The target is a Halobacterial output domain-containing protein from Natrialbaceae, or possibly one domain of it.

Target sequence: MKSQTMRRECEQLSFRVIEAIADTMETDVIDLQPPLYSVIDPTALDLLFSGSGPIRVEFGYEGHTILVDADRTIAVDGTVYD

Starting nanobody, numbered sequentially along the chain: QVQLQESGGGLVQPGGSLRLSCAASGSLFSNAILGWYRQPPGKQREWVATINNKDKTAYADSVKGRFAISRDNAKNTVYLQMNDLKPEDTAVYYCNAFDSGGLSWGQGTQVTVSS

A model of the two together, with the target as the first chain:
Amino acid sequence: MKSQTMRRECEQLSFRVIEAIADTMETDVIDLQPPLYSVIDPTALDLLFSGSGPIRVEFGYEGHTILVDADRTIAVDGTVYD
Amino acid sequence: QVQLQESGGGLVQPGGSLRLSCAASGSLFSNAILGWYRQPPGKQREWVATINNKDKTAYADSVKGRFAISRDNAKNTVYLQMNDLKPEDTAVYYCNAFDSGGLSWGQGTQVTVSS
């Protein structure tokens, strides 16, 4: 991944997820409809990955498949975002 | 840490208006996506309106043309002007702020629209 994505290491996972979705859909985060909360609770997502256990989450958003792996790697329709 | 507090809820007749306010303490709204959500009796919380740091807005279809979201960064406050209220708008209304630090919610304010 390019250096721009590494500057986001202090961001919460849920915010990285919504940015990845917006990038895939070639739009701003604000233009995403419905909001991420309507599909998956961002706070719950962040809490699931706050522990040390291997957690993997897959969910759908507007026809896209979002996968968050145990190492907190995000993929949208198979395209990896770091 | 952001703390959010809604106010302005109450009882209103159909066709009436209310203005909700949501004040933040601790952190500034400047980079946040701000929103209003509502939870009708016996239903899940649902999206109402969103505003970003450049005042771009988006609305659920059920409220378009009746509700308006706005913000005042100097007062660290987001507003929801609700006009032409209907019984189906009855809900607990929550504000939230979503930024790189995650999602924060207010405690909610009750809006009741009844004749």

All structures and binding effects described here were computed, and none was measured in a laboratory.

## Round 1: N52M/K56V

Both substitutions fell in the binder's CDR2, where N52 rested against target I30 and K56 formed a salt bridge with target D31. Predicted affinity decreased sharply, and the starting design remained the reference.

The variant could not be placed reliably on the target. Losing the charge pair is a plausible cause, but the effects of the two substitutions could not be separated.

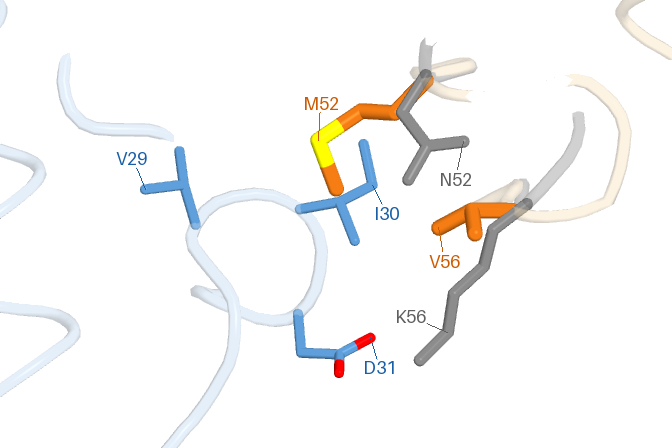
N52M/K56V laid onto the earlier pose near target V29, I30 and D31, with old side chains gray, new ones orange and target residues blue. Only one of the repeated predictions is pictured each time, with dashes for its possible hydrogen bonds; the text follows the consensus of the predictions, so the two can differ.

## Round 2: S100Q/L103M

In CDR3, S100 lay against target E11 and F15 and shared a backbone hydrogen bond with target Q12, while L103 touched target P42. The pair was predicted to improve binding and became the reference.

Q100 kept the serine's contacts and added a hydrogen bond to E11. M103 held on to P42 and also reached target Y37. Longer, flexible side chains probably extended the loop's reach, though either could have supplied the gain.

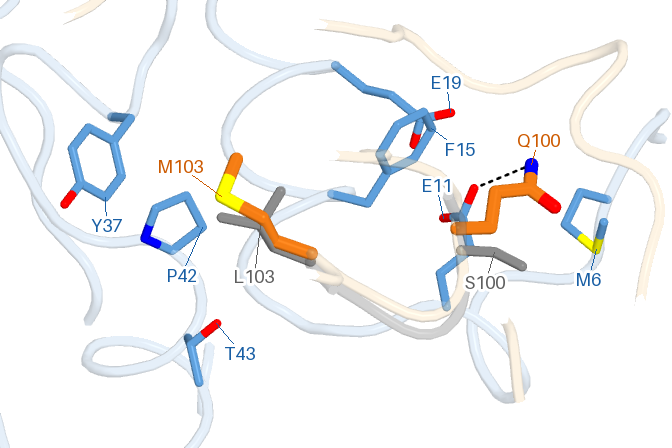
S100Q/L103M with target residues including E11, F15, Y37 and P42.

## Round 3: N52Y/F98Q

This round changed N52, beside target I30, and CDR3's F98, whose ring nestled among target S14, F15, I18 and P42. The variant came out far behind in the prediction and was dropped.

No dependable binding mode emerged. A polar glutamine would be a poor match for that largely hydrophobic patch, and tyrosine may also have crowded position 52.

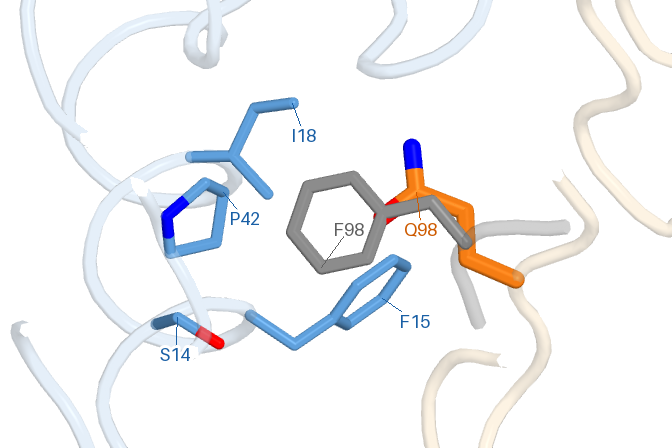
F98Q laid onto the earlier pose among target S14, F15, I18 and P42.

## Round 4: D99I

The binder's D99, in CDR3, only grazed target F15. Isoleucine here was predicted to destabilize the complex severely, so the reference stood.

The variant's placement was uncertain, and so faint an original contact does not explain the loss. A bulky, β-branched residue may have disturbed the loop next to F98.

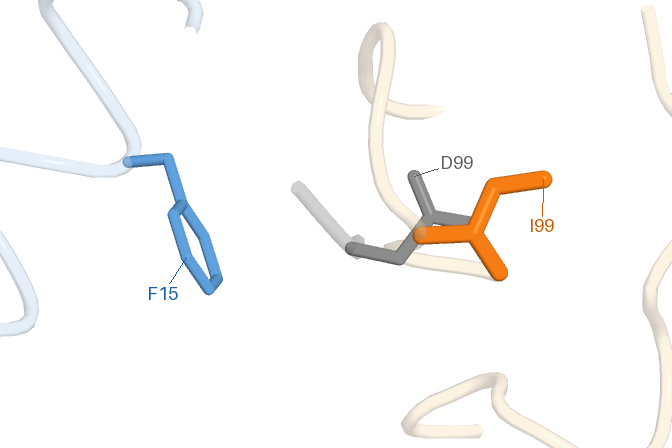
D99I beside target F15.

## Round 5: F98Y/G101S

Binder F98, in the patch around target F15 and I18, gained a hydroxyl, and G101, which brushed target Q12, became serine. Predicted affinity decreased, and neither substitution was kept.

Y98 hydrogen-bonded to target S14 and still lay against F15, I18 and P42, while S101 stayed marginal. Elsewhere, binder K56 lost its salt bridge to target D31, and binder Q100 stopped packing against target E11. The new hydrogen bond may have come at the price of a shifted fit.

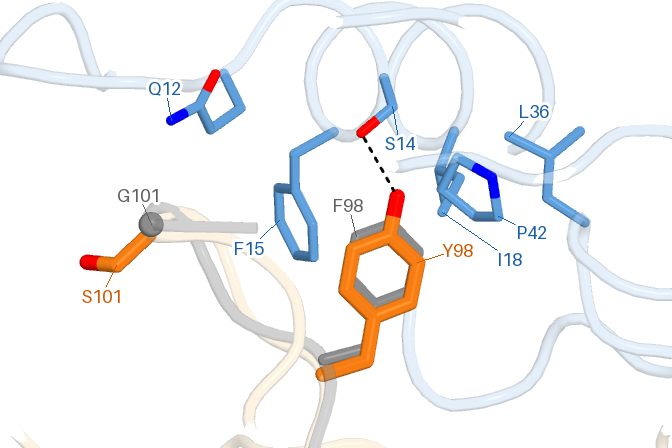
F98Y/G101S with target residues including Q12, S14, F15, I18 and P42.

## Round 6: I33G/G102E

I33 in CDR1 covered target V29 and I30, and G102 in CDR3 skimmed target Q12, S14 and D46. The combination was computed to be highly unfavorable and was set aside.

It yielded no trustworthy complex. Either change could be responsible, since glycine removes a hydrophobic contact and glutamate could bring negative charge close to target D46.

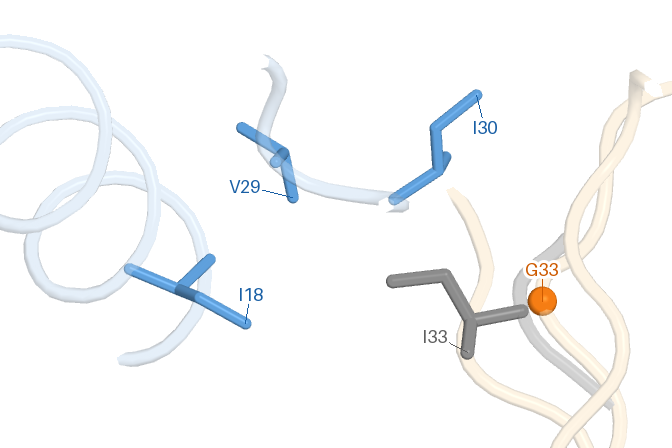
I33G laid onto the earlier pose near target I18, V29 and I30.

## Round 7: F98I/D99E

These substitutions replaced binder F98, seated against target S14, F15, I18 and P42, and its neighbor D99, at the edge of F15. They were predicted to impair binding greatly and were discarded.

The binding mode was left unresolved. Isoleucine is hydrophobic but may not fill the space of a flat ring, and the longer acid at 99 could have contributed.

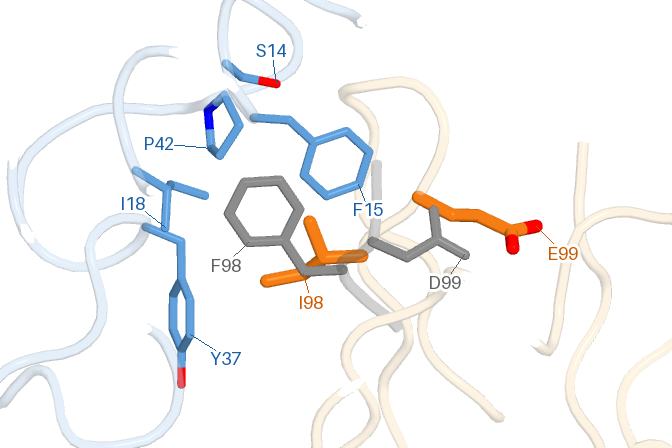
F98I/D99E with target S14, F15, I18, Y37 and P42.

## Round 8: F98T/G102K

Binder F98 was exchanged again, this time along with G102, which lay just within reach of target Q12, S14 and D46. Predicted affinity decreased steeply, leaving the reference unchanged.

No reliable structure showed whether lysine could pair with D46. Threonine probably left much of the hydrophobic patch uncovered, and position 102 may have little room for a side chain.

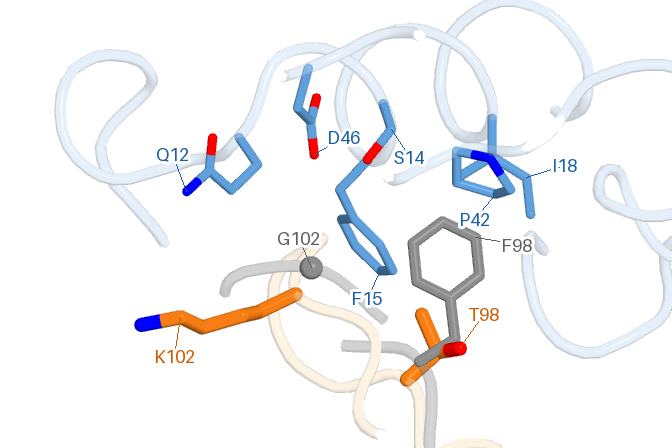
F98T/G102K laid onto the earlier pose near target Q12, S14, F15, I18, P42 and D46.

## Round 9: Q100V/G101Q

Binder Q100 hydrogen-bonded to target E11, packed against E11 and F15, and made the backbone bond to Q12, which binder G101 touched lightly. The variant came out about level in the prediction and was not adopted.

V100 retained the packing and the backbone bond, and Q101 remained peripheral. The hydrogen bond to E11 disappeared, as did binder M103's contact with target Y37, which suggests that neither was essential.

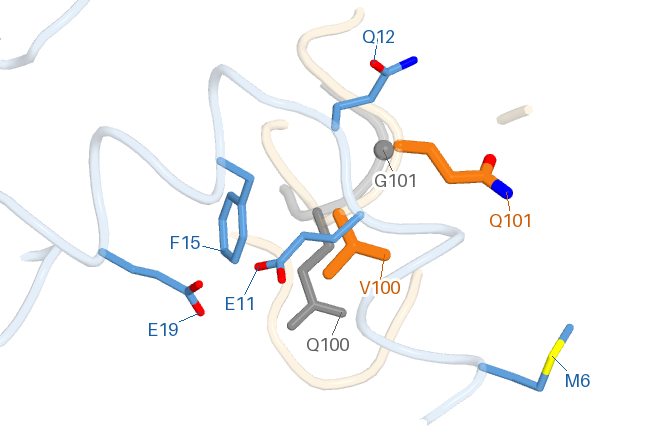
Q100V/G101Q with target residues including E11, Q12 and F15.

## Round 10: D99S/G102L

Both binder residues had only glancing contacts, D99 with target F15 and G102 with target Q12, S14 and D46. The pair was predicted to destabilize the complex strongly and was rejected.

The variant found no convincing position on the target. As with the earlier replacements of G102, a large side chain may have crowded the interface or restricted a turn that relies on glycine's flexibility.

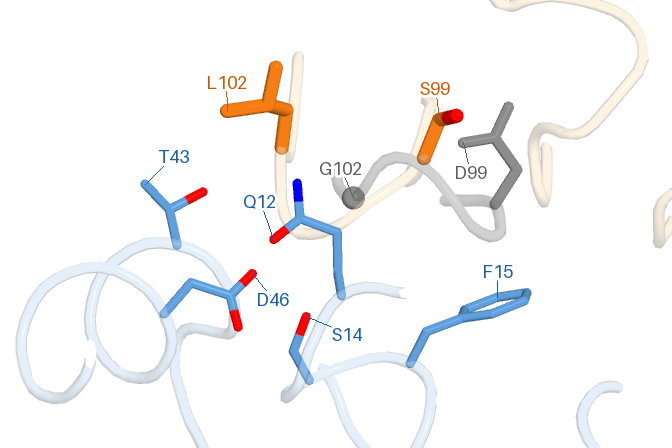
D99S/G102L with target residues including Q12, S14, F15 and D46.

## Round 11: D99S

Here binder D99, on the fringe of target F15, was changed by itself. Predicted affinity was essentially unchanged, and the reference stayed.

S99 made the same faint contact. The position thus accepted a small polar residue where it had not accepted isoleucine, which points to G102L as the likely problem in round 10.

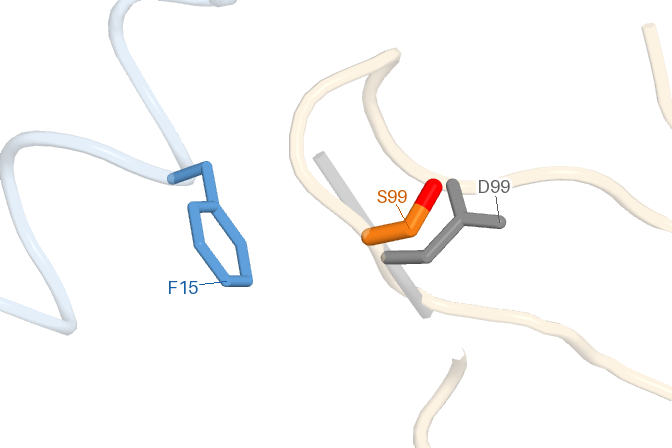
D99S beside target F15.

## Round 12: N52I

Binder N52, which leaned on target I30, was replaced with isoleucine. This was computed to be very unfavorable and was not retained.

No credible complex was obtained. A hydrophobic neighbor on the target evidently did not guarantee a home for a hydrophobic residue. Asparagine's shape or polarity may help organize CDR2, which would also fit rounds 1 and 3.

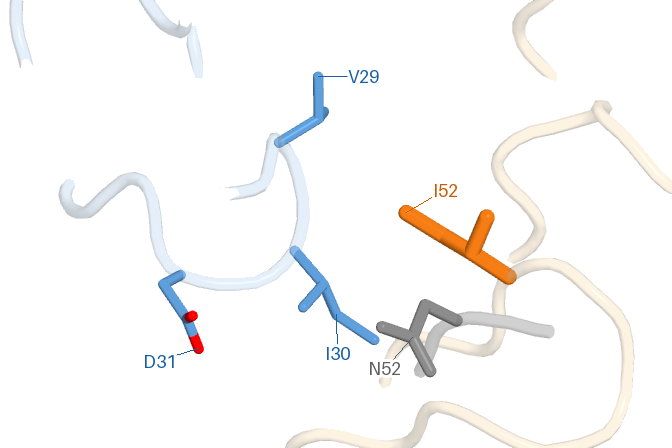
N52I near target V29, I30 and D31.

## Round 13: N52D/D99S

This round paired an aspartate at binder N52, next to target I30, with serine at D99, near target F15. Predicted affinity increased, and both substitutions entered the reference.

D52 still touched I30, and S99 remained marginal. Binder T50 now packed against I30, and binder K56 gained a salt bridge to target D28. Since D99S alone had been neutral, N52D was the likelier source of the gain. Aspartate preserves asparagine's shape, and its charge may have helped orient K56.

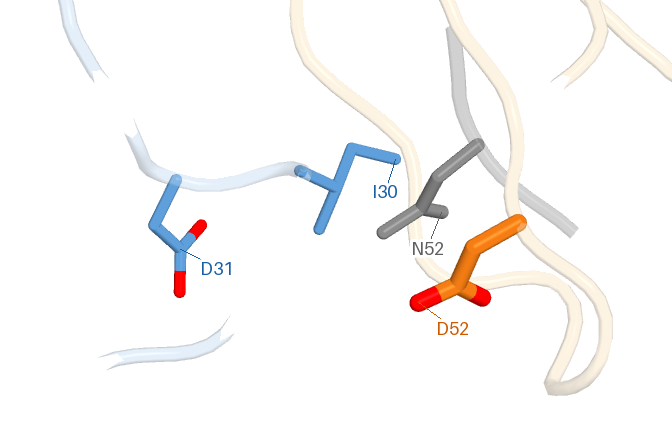
N52D near target I30 and D31.

## Round 14: K56A

Binder K56 now bridged target D28 and D31 and lay along I30. Shortening it to alanine was predicted to impair binding severely, so lysine stayed.

The variant had no well-defined placement. Alanine can neither pair with the acids nor offer a long aliphatic stem to I30, and this single substitution suggests that K56 was an anchor.

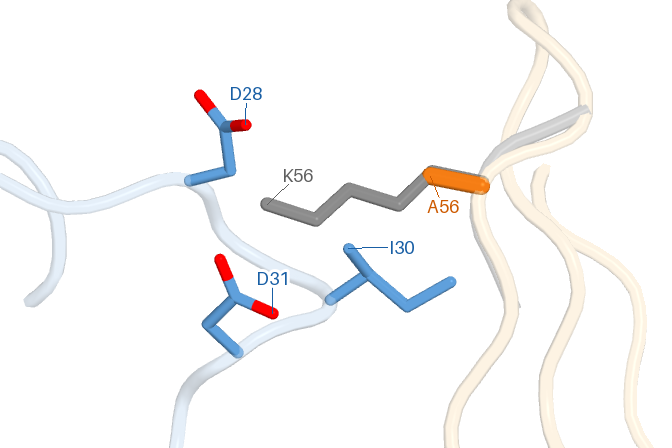
K56A laid onto the earlier pose near target D28, I30 and D31.

## Round 15: T50N/A58F

In CDR2, T50 pressed against target I30, while A58 scarcely reached it. The variant fell far behind in the prediction and was abandoned.

Its binding mode could not be established. Both replacements were larger and may have overfilled the space around I30.

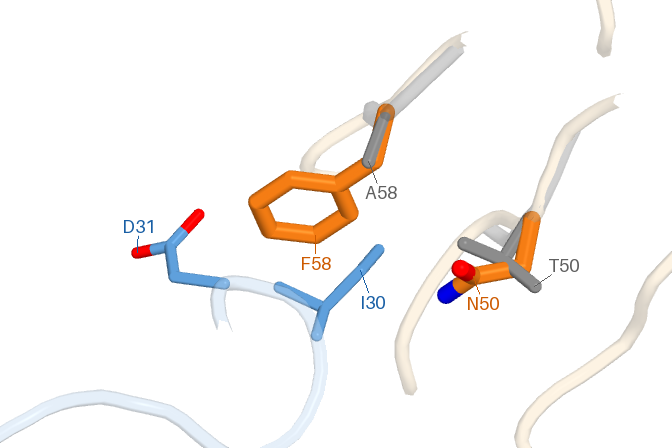
T50N/A58F laid onto the earlier pose near target I30 and D31.

## Round 16: T50S

Binder T50, in contact with target I30, lost its methyl group. The substitution was predicted to stabilize the complex, and the variant became the reference.

S50 still touched I30, and binder F98 now also reached target L36. The smaller residue may have let the surfaces settle closer together.

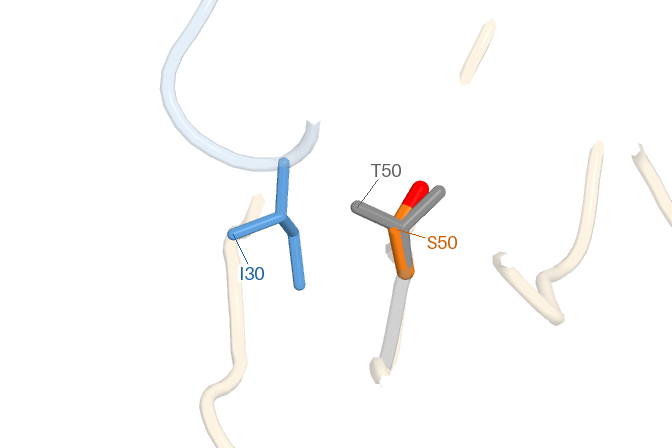
T50S beside target I30.

## Round 17: N31T/F98W

N31 in CDR1 lay against target F15, and binder F98 contacted target S14, F15, I18, L36 and P42. Predicted affinity decreased greatly, and the pair was not carried forward.

W98 kept those partners and hydrogen-bonded to S14, but T31 had no consistent contact. Binder W47 also lost target Q33, and binder M103 lost target Y37. The larger ring may have displaced the nanobody, although N31T could share the responsibility.

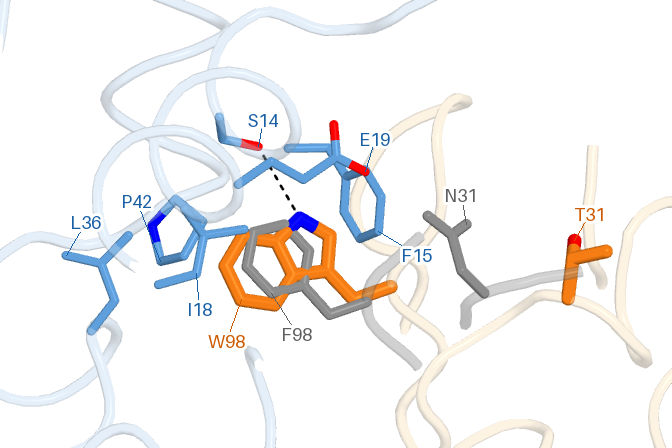
N31T/F98W with target residues including S14, F15, I18, L36 and P42.

## Round 18: S50M/G101R

Binder S50 sat against target I30, and G101 made a slight contact with target Q12. Enlarging both was computed to be unfavorable, and the reference was retained.

M50 touched I30 and target P35, while R101 stayed at the margin. However, binder N31 lost target F15, and binder F98 lost target L36. Bulk at 50 may have propped the surfaces apart, consistent with round 16, though an effect of arginine cannot be excluded.

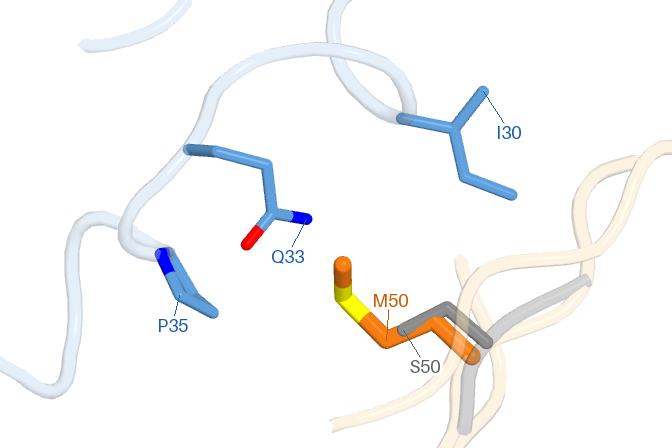
S50M near target I30, Q33 and P35.

## The resulting design

The best design was the round 16 variant, carrying T50S/N52D/D99S/S100Q/L103M. It came out far ahead of the start in the prediction, with a confidently modelled interface.

Final sequence: QVQLQESGGGLVQPGGSLRLSCAASGSLFSNAILGWYRQPPGKQREWVASIDNKDKTAYADSVKGRFAISRDNAKNTVYLQMNDLKPEDTAVYYCNAFSQGGMSWGQGTQVTVSS

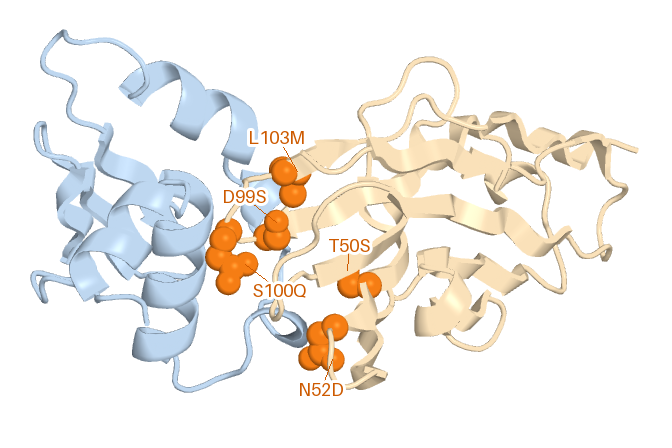
The whole final complex, with the target pale blue, the binder pale orange and side chains that differ from the start as orange spheres.

## What this target wants

The predictions favor phenylalanine at binder position 98, against target S14, F15, I18, L36 and P42. Every replacement fared worse, although each came with a second substitution. They also favor lysine at 56, facing target D28 and D31, with a compact aspartate at 52 and a small serine at 50 beside target I30.

In CDR3, the favored pair is Q100 and M103, though valine at 100 appeared tolerable with the backbone bond to target Q12 intact. Supporting contacts worth preserving run from binder N31 to target F15, I33 to target V29 and I30, and W47 to target Q33 and P35. The binder's framework Y37, R45 and W105, which were never varied, gather around the target's own Y37.

The predictions argue against removing K56, placing isoleucine at 52 or 99 and, less directly, adding bulk at 50 or replacing G102. They also discourage gaining a local hydrogen bond or contact at the expense of the fit elsewhere.